Design review of a minibinder against ThiS

The target is the sulfur carrier protein ThiS from Buchnera aphidicola.

Target sequence: MKITVNEKEQFIESSSSLLKLIKKFPIYSKNSAVSINNNIIPKETWEKHILKKGDKVIFFHIIAGG

Starting binder sequence: SESAENAAEAQENARALEAFWAVVIKPLKEKKANIKRIIKAFLDMFEDASKEELEFFLEELEELKEENPEFKDVIEEMIKELKKLIKR

Backbone model:
Amino acid sequence: MKITVNEKEQFIESSSSLLKLIKKFPIYSKNSAVSINNNIIPKETWEKHILKKGDKVIFFHIIAGG
Amino acid sequence: SESAENAAEAQENARALEAFWAVVIKPLKEKKANIKRIIKAFLDMFEDASKEELEFFLEELEELKEENPEFKDVIEEMIKELKKLIKR
Repeated sequence: MKITVNEKEQFIESSSSLLKLIKKFPIYSKNSAVSINNNIIPKETWEKHILKKGDKVIFFHIIAGG
Repeated sequence: SESAENAAEAQENARALEAFWAVVIKPLKEKKANIKRIIKAFLDMFEDASKEELEFFLEELEELKEENPEFKDVIEEMIKELKKLIKR
């Protein structure tokens, strides 16, 4: 199924979790926040949040630790 | 040098805050959202941040508060929570 991540198309398996997506982009596993369709998704719910076709995923990431 | 890298990182980090502001905070004028969840997610961005990095973001938030008085309450809560991280 097709989603966007930071405005770039991504093709993922149907019923993929947000955590599974983040494992594909591991820089976002730390020092990051994520919104899906302009709704913030708290880190403790990433494992159980199931992505849907056409979801707009935006990661907000800072560079930390020098 | 390390100072030049820190300045470039600060610029990228300012962009990340601006993006969070535009996508997550500004729409609060028009839609109901769970503020505590938003602040928690904001703080997750800083789990490995140094005191110096946190102070940079405090400065940025103070400017945003001054520029955006209609968001004063949520910005003050963000500032309050960042200050707690500095004291850890």

All structures and binding changes described here are computed, not measured.

The first mutant has valine in place of the binder's Glu9, threonine for Ala16, glutamine for Pro27 and asparagine for Asp44. It is predicted to bind more tightly and becomes the baseline. In helix 1, Thr16 settles against the target's Phe60, His61 and Ile62, which alanine only grazed. Gln27 hydrogen bonds to the target's Asn39 and Ile40 backbone, where proline made no lasting contact. Val9 keeps its contact with target Ile63, while Asn44 loosens from target Lys43. The added contacts at 16 and 27 plausibly explain the gain, though neither is tested alone.

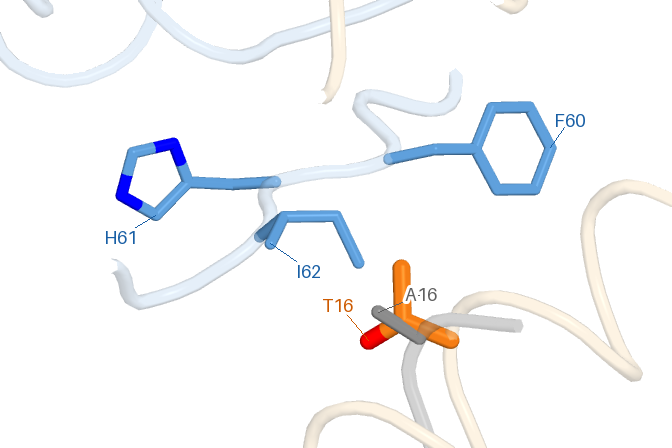
Threonine in place of Ala16 beside target Phe60, His61 and Ile62, with the old side chain gray, the new one orange and target residues blue. Only one of the repeated predictions is pictured each time, with dashes for its possible hydrogen bonds; the description keeps to bonds found in a majority of the models.

Glycine in place of Lys26, arginine for Glu47 and histidine for Ser50 are together predicted to impair binding. Gly26 gives up contact with target Asn38, and His50 only skims target Gly65. In the loop after helix 2, Arg47 turns a salt bridge with target Lys43 into a meeting of positive charges, a likely cost.

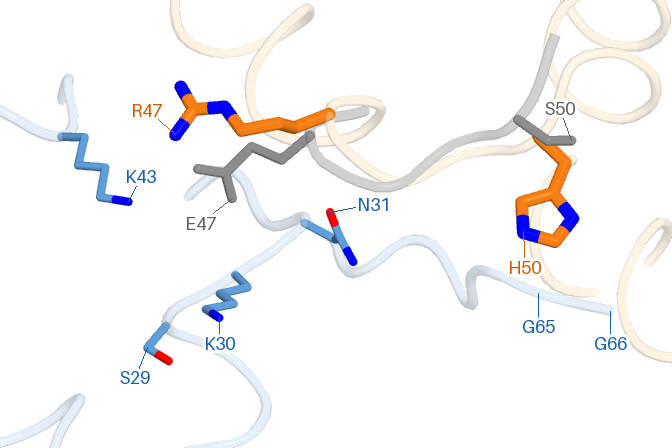
Arginine in place of Glu47 and histidine for Ser50, with target Lys30, Asn31, Lys43 and Gly65.

With leucine in place of both Phe20 and Ile38, histidine for Asp48 and lysine for Glu53, the binder is predicted to bind far more weakly. Leu20 falls short of target Ile40, although Leu38 still reaches it. His48 loses the salt bridge to target Lys30 and the hydrogen bonds to Asn31, and Lys53, in helix 3, loses the bond to the target's Gly65 backbone. The damage may be cumulative.

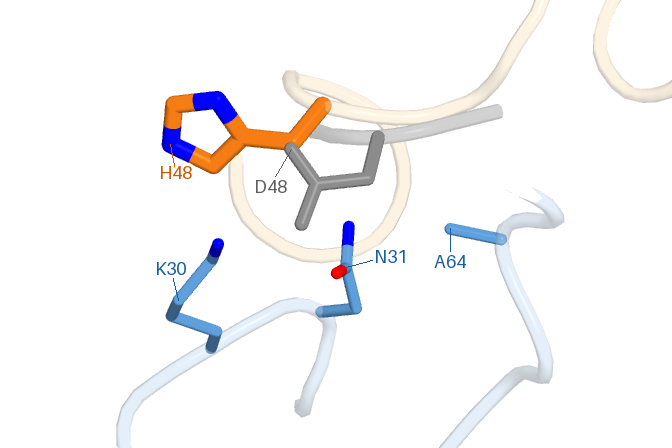
Histidine in place of Asp48, with target Lys30, Asn31 and Ala64.

Proline in place of Glu2, valine for Ile35 and leucine for Ala49 are predicted to stabilize the complex, and all carry forward into the baseline. Positions 2 and 35 have no steady contact with ThiS. Leu49 extends from the loop onto the target's Ile62 and Ala64, where alanine only brushed Ala64. This added hydrophobic contact probably outweighs the accompanying loss of binder Glu47's bonds to target Asn31 and Lys43.

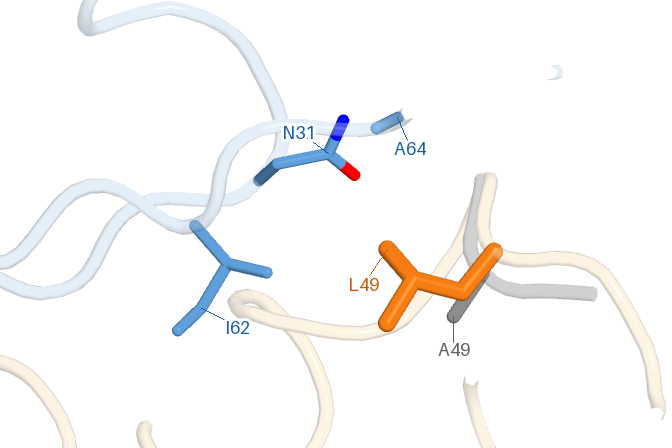
Leucine in place of Ala49, with target Asn31, Ile62 and Ala64.

The next mutant carries histidine in place of Gln27, serine for Arg37, glutamine for Ser50 and aspartate for Glu53, a set predicted to be deleterious. His27 hydrogen bonds to target Asn38 and Asn39 but lets go of Ile40. Ser37, in helix 2, is too short to cover target Pro42 well. Gln50 stays clear of ThiS and Asp53 keeps the bond to target Gly65, so reduced contact around Ile40 and Pro42 is the likelier cause.

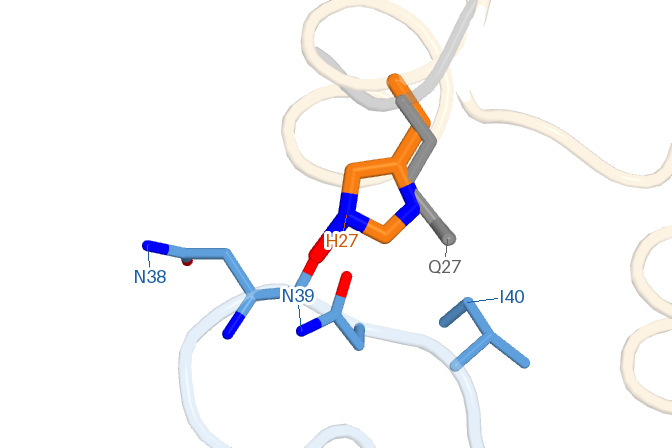
Histidine in place of Gln27, with target Asn38, Asn39 and Ile40.

Weaker binding is predicted for leucine in place of Thr16, tyrosine for Lys40, serine for Asp48 and isoleucine for Glu53. Leu16 touches the same target residues as threonine, so its contacts reveal no fault. The other mutations remove polar interactions: Tyr40 loses the salt bridge with target Glu44, Ser48 the backbone bond to target Asn31, and Ile53 the bond to target Gly65.

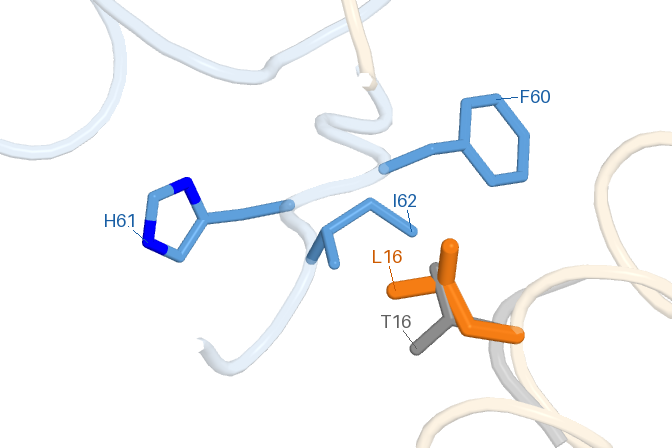
Leucine in place of Thr16, with target Phe60, His61 and Ile62.

Glycine in place of Thr16, serine for Gln27, aspartate for Asn44 and aspartate for Glu53 are predicted to be damaging. Gly16 leaves the target's Phe60 to Ile62 stretch largely uncovered, and glycine also tends to weaken helices. Ser27 bonds to the target's Asn38 backbone but abandons Asn39 and Ile40. Asp44 exchanges a backbone bond with target Asn31 for contact with Lys43, while Asp53 again holds target Gly65. The smaller side chains in helix 1 probably contribute to the loss.

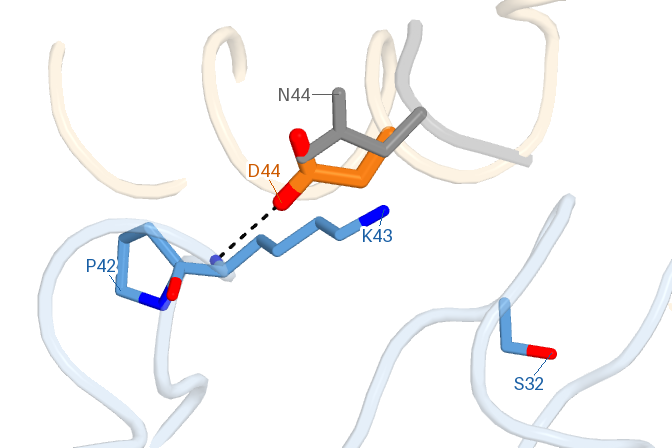
Aspartate in place of Asn44, with target Ser32, Pro42 and Lys43.

A mutant with glutamate in place of both Lys40 and Asp48, aspartate for Glu53 and leucine for Phe57 is predicted to destabilize the complex. Glu48 forms a salt bridge with target Lys30, Asp53 retains its hydrogen bond, and Leu57 scarcely reaches target Ile62. The clearest suspect is Glu40, which puts a negative charge beside the target's Glu44, formerly its salt-bridge partner.

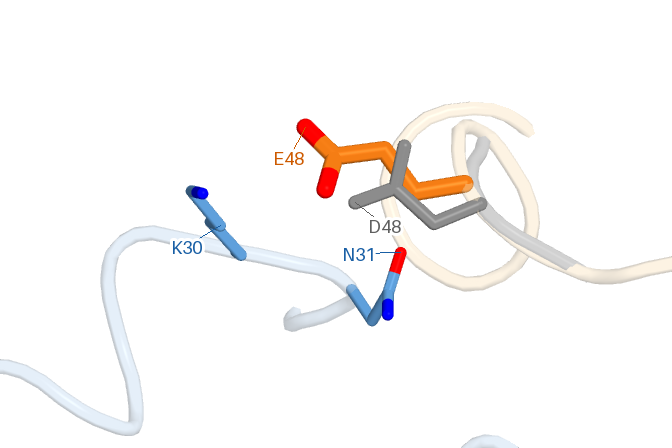
Glutamate in place of Asp48, with target Lys30 and Asn31.

Histidine in place of Lys26, tyrosine for both Arg37 and Ala41, and asparagine for Glu53 are predicted to impair binding severely. His26 keeps contact with target Asn38. Tyr37 leaves target Pro42, while Tyr41 now lies against Ile40 and Pro42, and Asn53 loses target Gly65. Two bulky rings a helical turn apart may fit poorly here, but the contacts do not fully account for so large a drop.

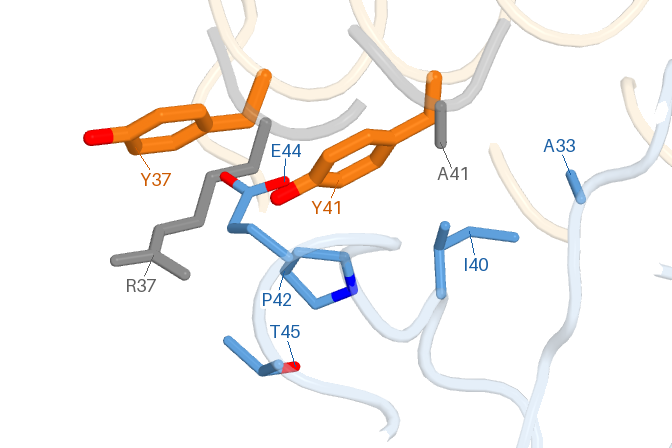
Tyrosine in place of Ala41 and Arg37, with target Ala33, Ile40, Pro42 and Glu44.

Much weaker binding is predicted with methionine in place of Glu12, valine for Asn13, serine for Ala19 and glutamate for Met45. This mutant cannot be placed reliably on ThiS, so only the old contacts offer clues. Met45 sits among the target's Ser32, Ala33, Phe60 and Ile62, a largely nonpolar site where a carboxylate would be costly to bury. Valine also cannot reproduce Asn13's side-chain hydrogen bonding to the target's Ile63 backbone. Either could matter more than the changes at 12 and 19, beside target Ile63 and Phe60.

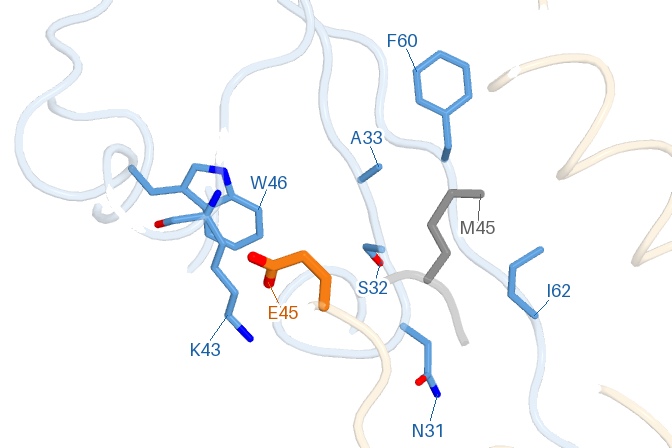
Glutamate in place of Met45, laid onto the baseline's pose, with target Ser32, Ala33, Phe60 and Ile62.

Arginine in place of Glu18, valine for Ile25, methionine for Arg37 and tyrosine for Phe71 are predicted to be advantageous, and this mutant becomes the baseline. Only position 37 contacts ThiS. Methionine keeps arginine's contact with target Pro42, and a flexible, uncharged chain may suit that nonpolar ring. Nearby, binder Glu47 regains its salt bridge to target Lys43 and its backbone bond to Asn31, and binder Asp48 pairs with target Lys30. Which mutation brings this about is unresolved.

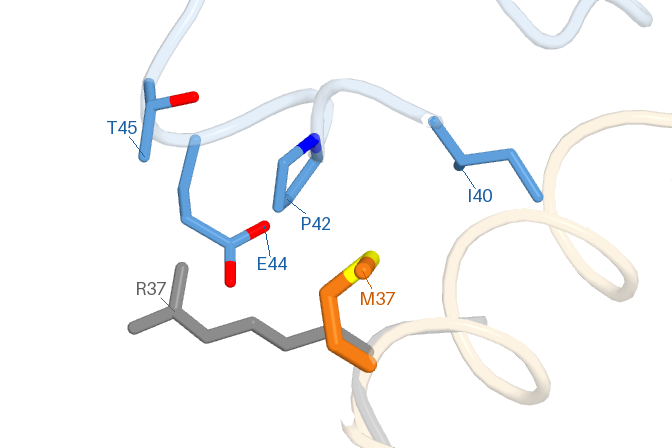
Methionine in place of Arg37, with target Ile40, Pro42, Glu44 and Thr45.

The binder is predicted to bind more weakly with histidine in place of Phe20, methionine for Gln27, tyrosine for Phe46 and leucine for Glu47. The smaller, more polar His20 keeps target Phe60 but loses Ala33 and Ile40. Met27 stays in position without the hydrogen bond to target Ile40, and Leu47 cannot pair with target Lys43. Tyr46 gains contact with target Ile62, apparently too little to compensate.

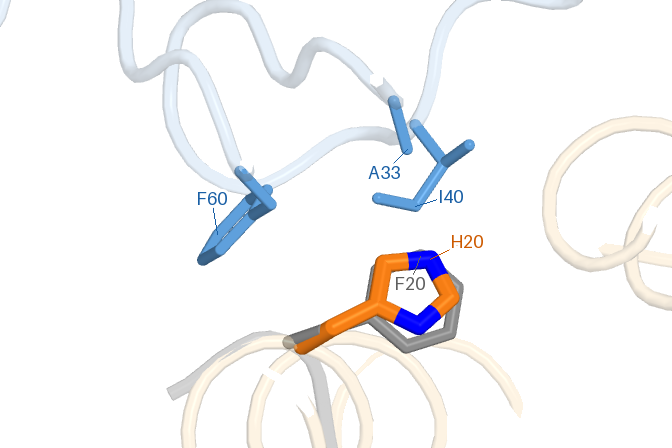
Histidine in place of Phe20, with target Ala33, Ile40 and Phe60.

Isoleucine in place of Phe20, glycine for Glu47 and arginine for Leu49 are predicted to be strongly deleterious. Ile20 loses target Ala33, and Gly47 forfeits the bonds to target Lys43 and Asn31. Arg49 adds hydrogen bonds to the target's Asn31 and Ile62 backbone but gives up leucine's hydrophobic contact with Ile62. New polar bonds seem a poor exchange for that packing and the loop's lost anchors.

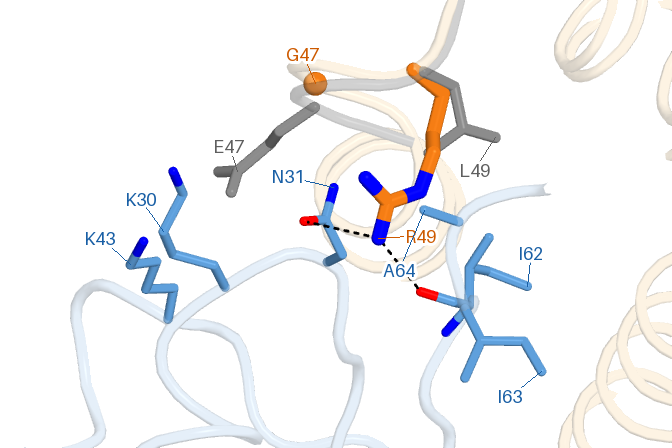
Arginine in place of Leu49 and glycine for Glu47, with target Asn31, Lys43, Ile62 and Ala64.

Serine in place of Ala19, leucine for Phe20, histidine for Asn44 and proline for Glu53 are predicted to destabilize the complex. Ser19 and Leu20 keep their predecessors' partners, so their contacts explain little. His44 reaches target Trp46 but loses the backbone bond with Ser32. Pro53 drops the bond to target Gly65 and may distort helix 3. Binder Asp48's salt bridge to target Lys30 also disappears.

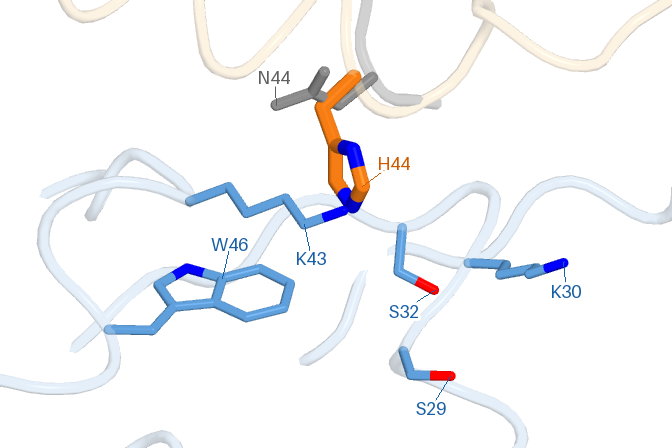
Histidine in place of Asn44, with target Ser32, Lys43 and Trp46.

Phenylalanine in place of Glu5, valine for Thr16, glutamine for Phe57 and alanine for Lys87 are predicted to be neutral, leaving the baseline unchanged. Positions 5 and 87 make no steady target contact. Val16, shaped like threonine, keeps target Phe60 and Ile62, suggesting that the hydroxyl is dispensable. Gln57 leaves target Ile62 with no net penalty, so the earlier Leu57 mutant may well have suffered from its other mutations.

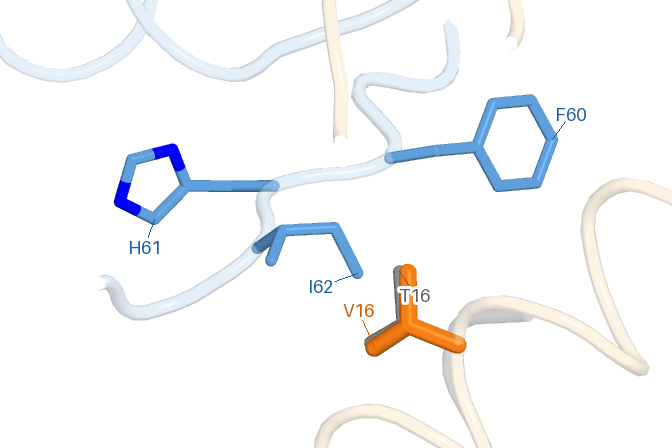
Valine in place of Thr16, with target Phe60, His61 and Ile62.

Tyrosine in place of Glu12, methionine for Lys40, aspartate for Ala41 and isoleucine for Phe46 are predicted to be tolerated without a gain, and the baseline stands. Tyr12 adds a hydrogen bond to the target's His61 backbone and Asp41 one to its Lys43 backbone. Met40 and Ile46 give up only faint contacts, since binder Lys40's salt bridge has already lapsed in this baseline. Losses elsewhere, including binder Asn44's backbone bond with target Ser32, may cancel the additions.

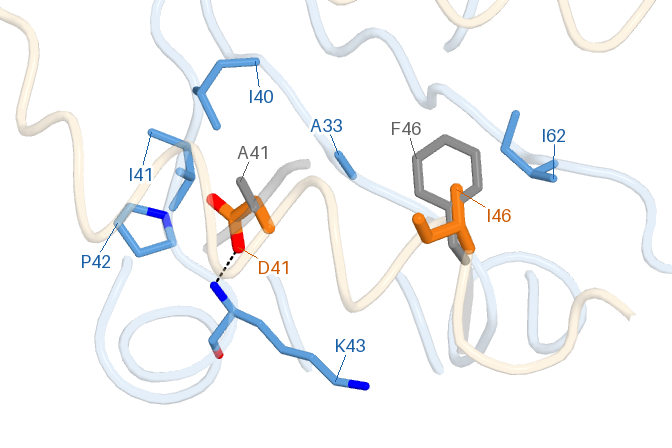
Aspartate in place of Ala41 and isoleucine for Phe46, with target Ile40, Lys43 and Ile62.

The best design is the baseline that introduced Met37, combining the mutations of the three advantageous mutants. It is predicted to bind far more tightly than the starting binder, with a confidently modelled interface.

Final binder sequence: SPSAENAAVAQENARTLRAFWAVVVKQLKEKKANVKMIIKAFLNMFEDLSKEELEFFLEELEELKEENPEYKDVIEEMIKELKKLIKR

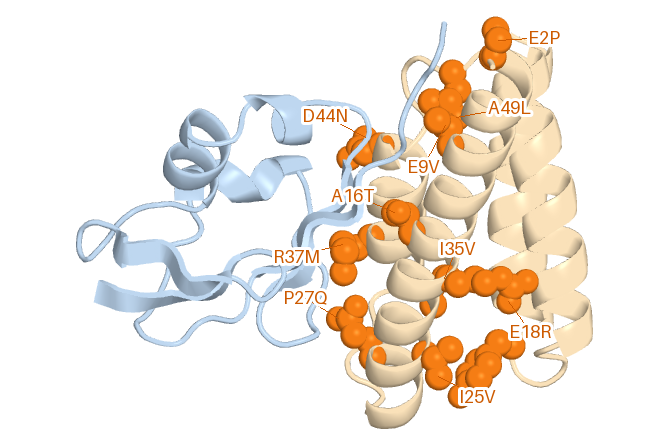
The final complex, with ThiS pale blue, the binder pale orange and side chains that differ from the start as orange spheres.

Although mutations are only ever tested in groups, the predictions favor hydrophobic coverage of the target's Ala33, Ile40, Phe60 and Ile62. On the binder, that means phenylalanine at 20, methionine at 45, leucine at 49 and a small branched residue, threonine or valine, at 16. Methionine at 37 suits target Pro42. Around this core they favor hydrogen bonds to the target's backbone, from Asn13 to Ile63, Gln27 to Ile40, Asn44 to Ser32 and Glu53 to Gly65. They also favor acidic residues at binder positions 47 and 48, facing target Lys43 and Lys30 and holding the loop against Asn31. Binder positions 12, 40, 46 and 57 look more permissive. The predictions argue against charge at 45 or 49, like charges facing target Lys43 or Glu44, smaller side chains at 20, glycine at 16, and paired tyrosines at 37 and 41.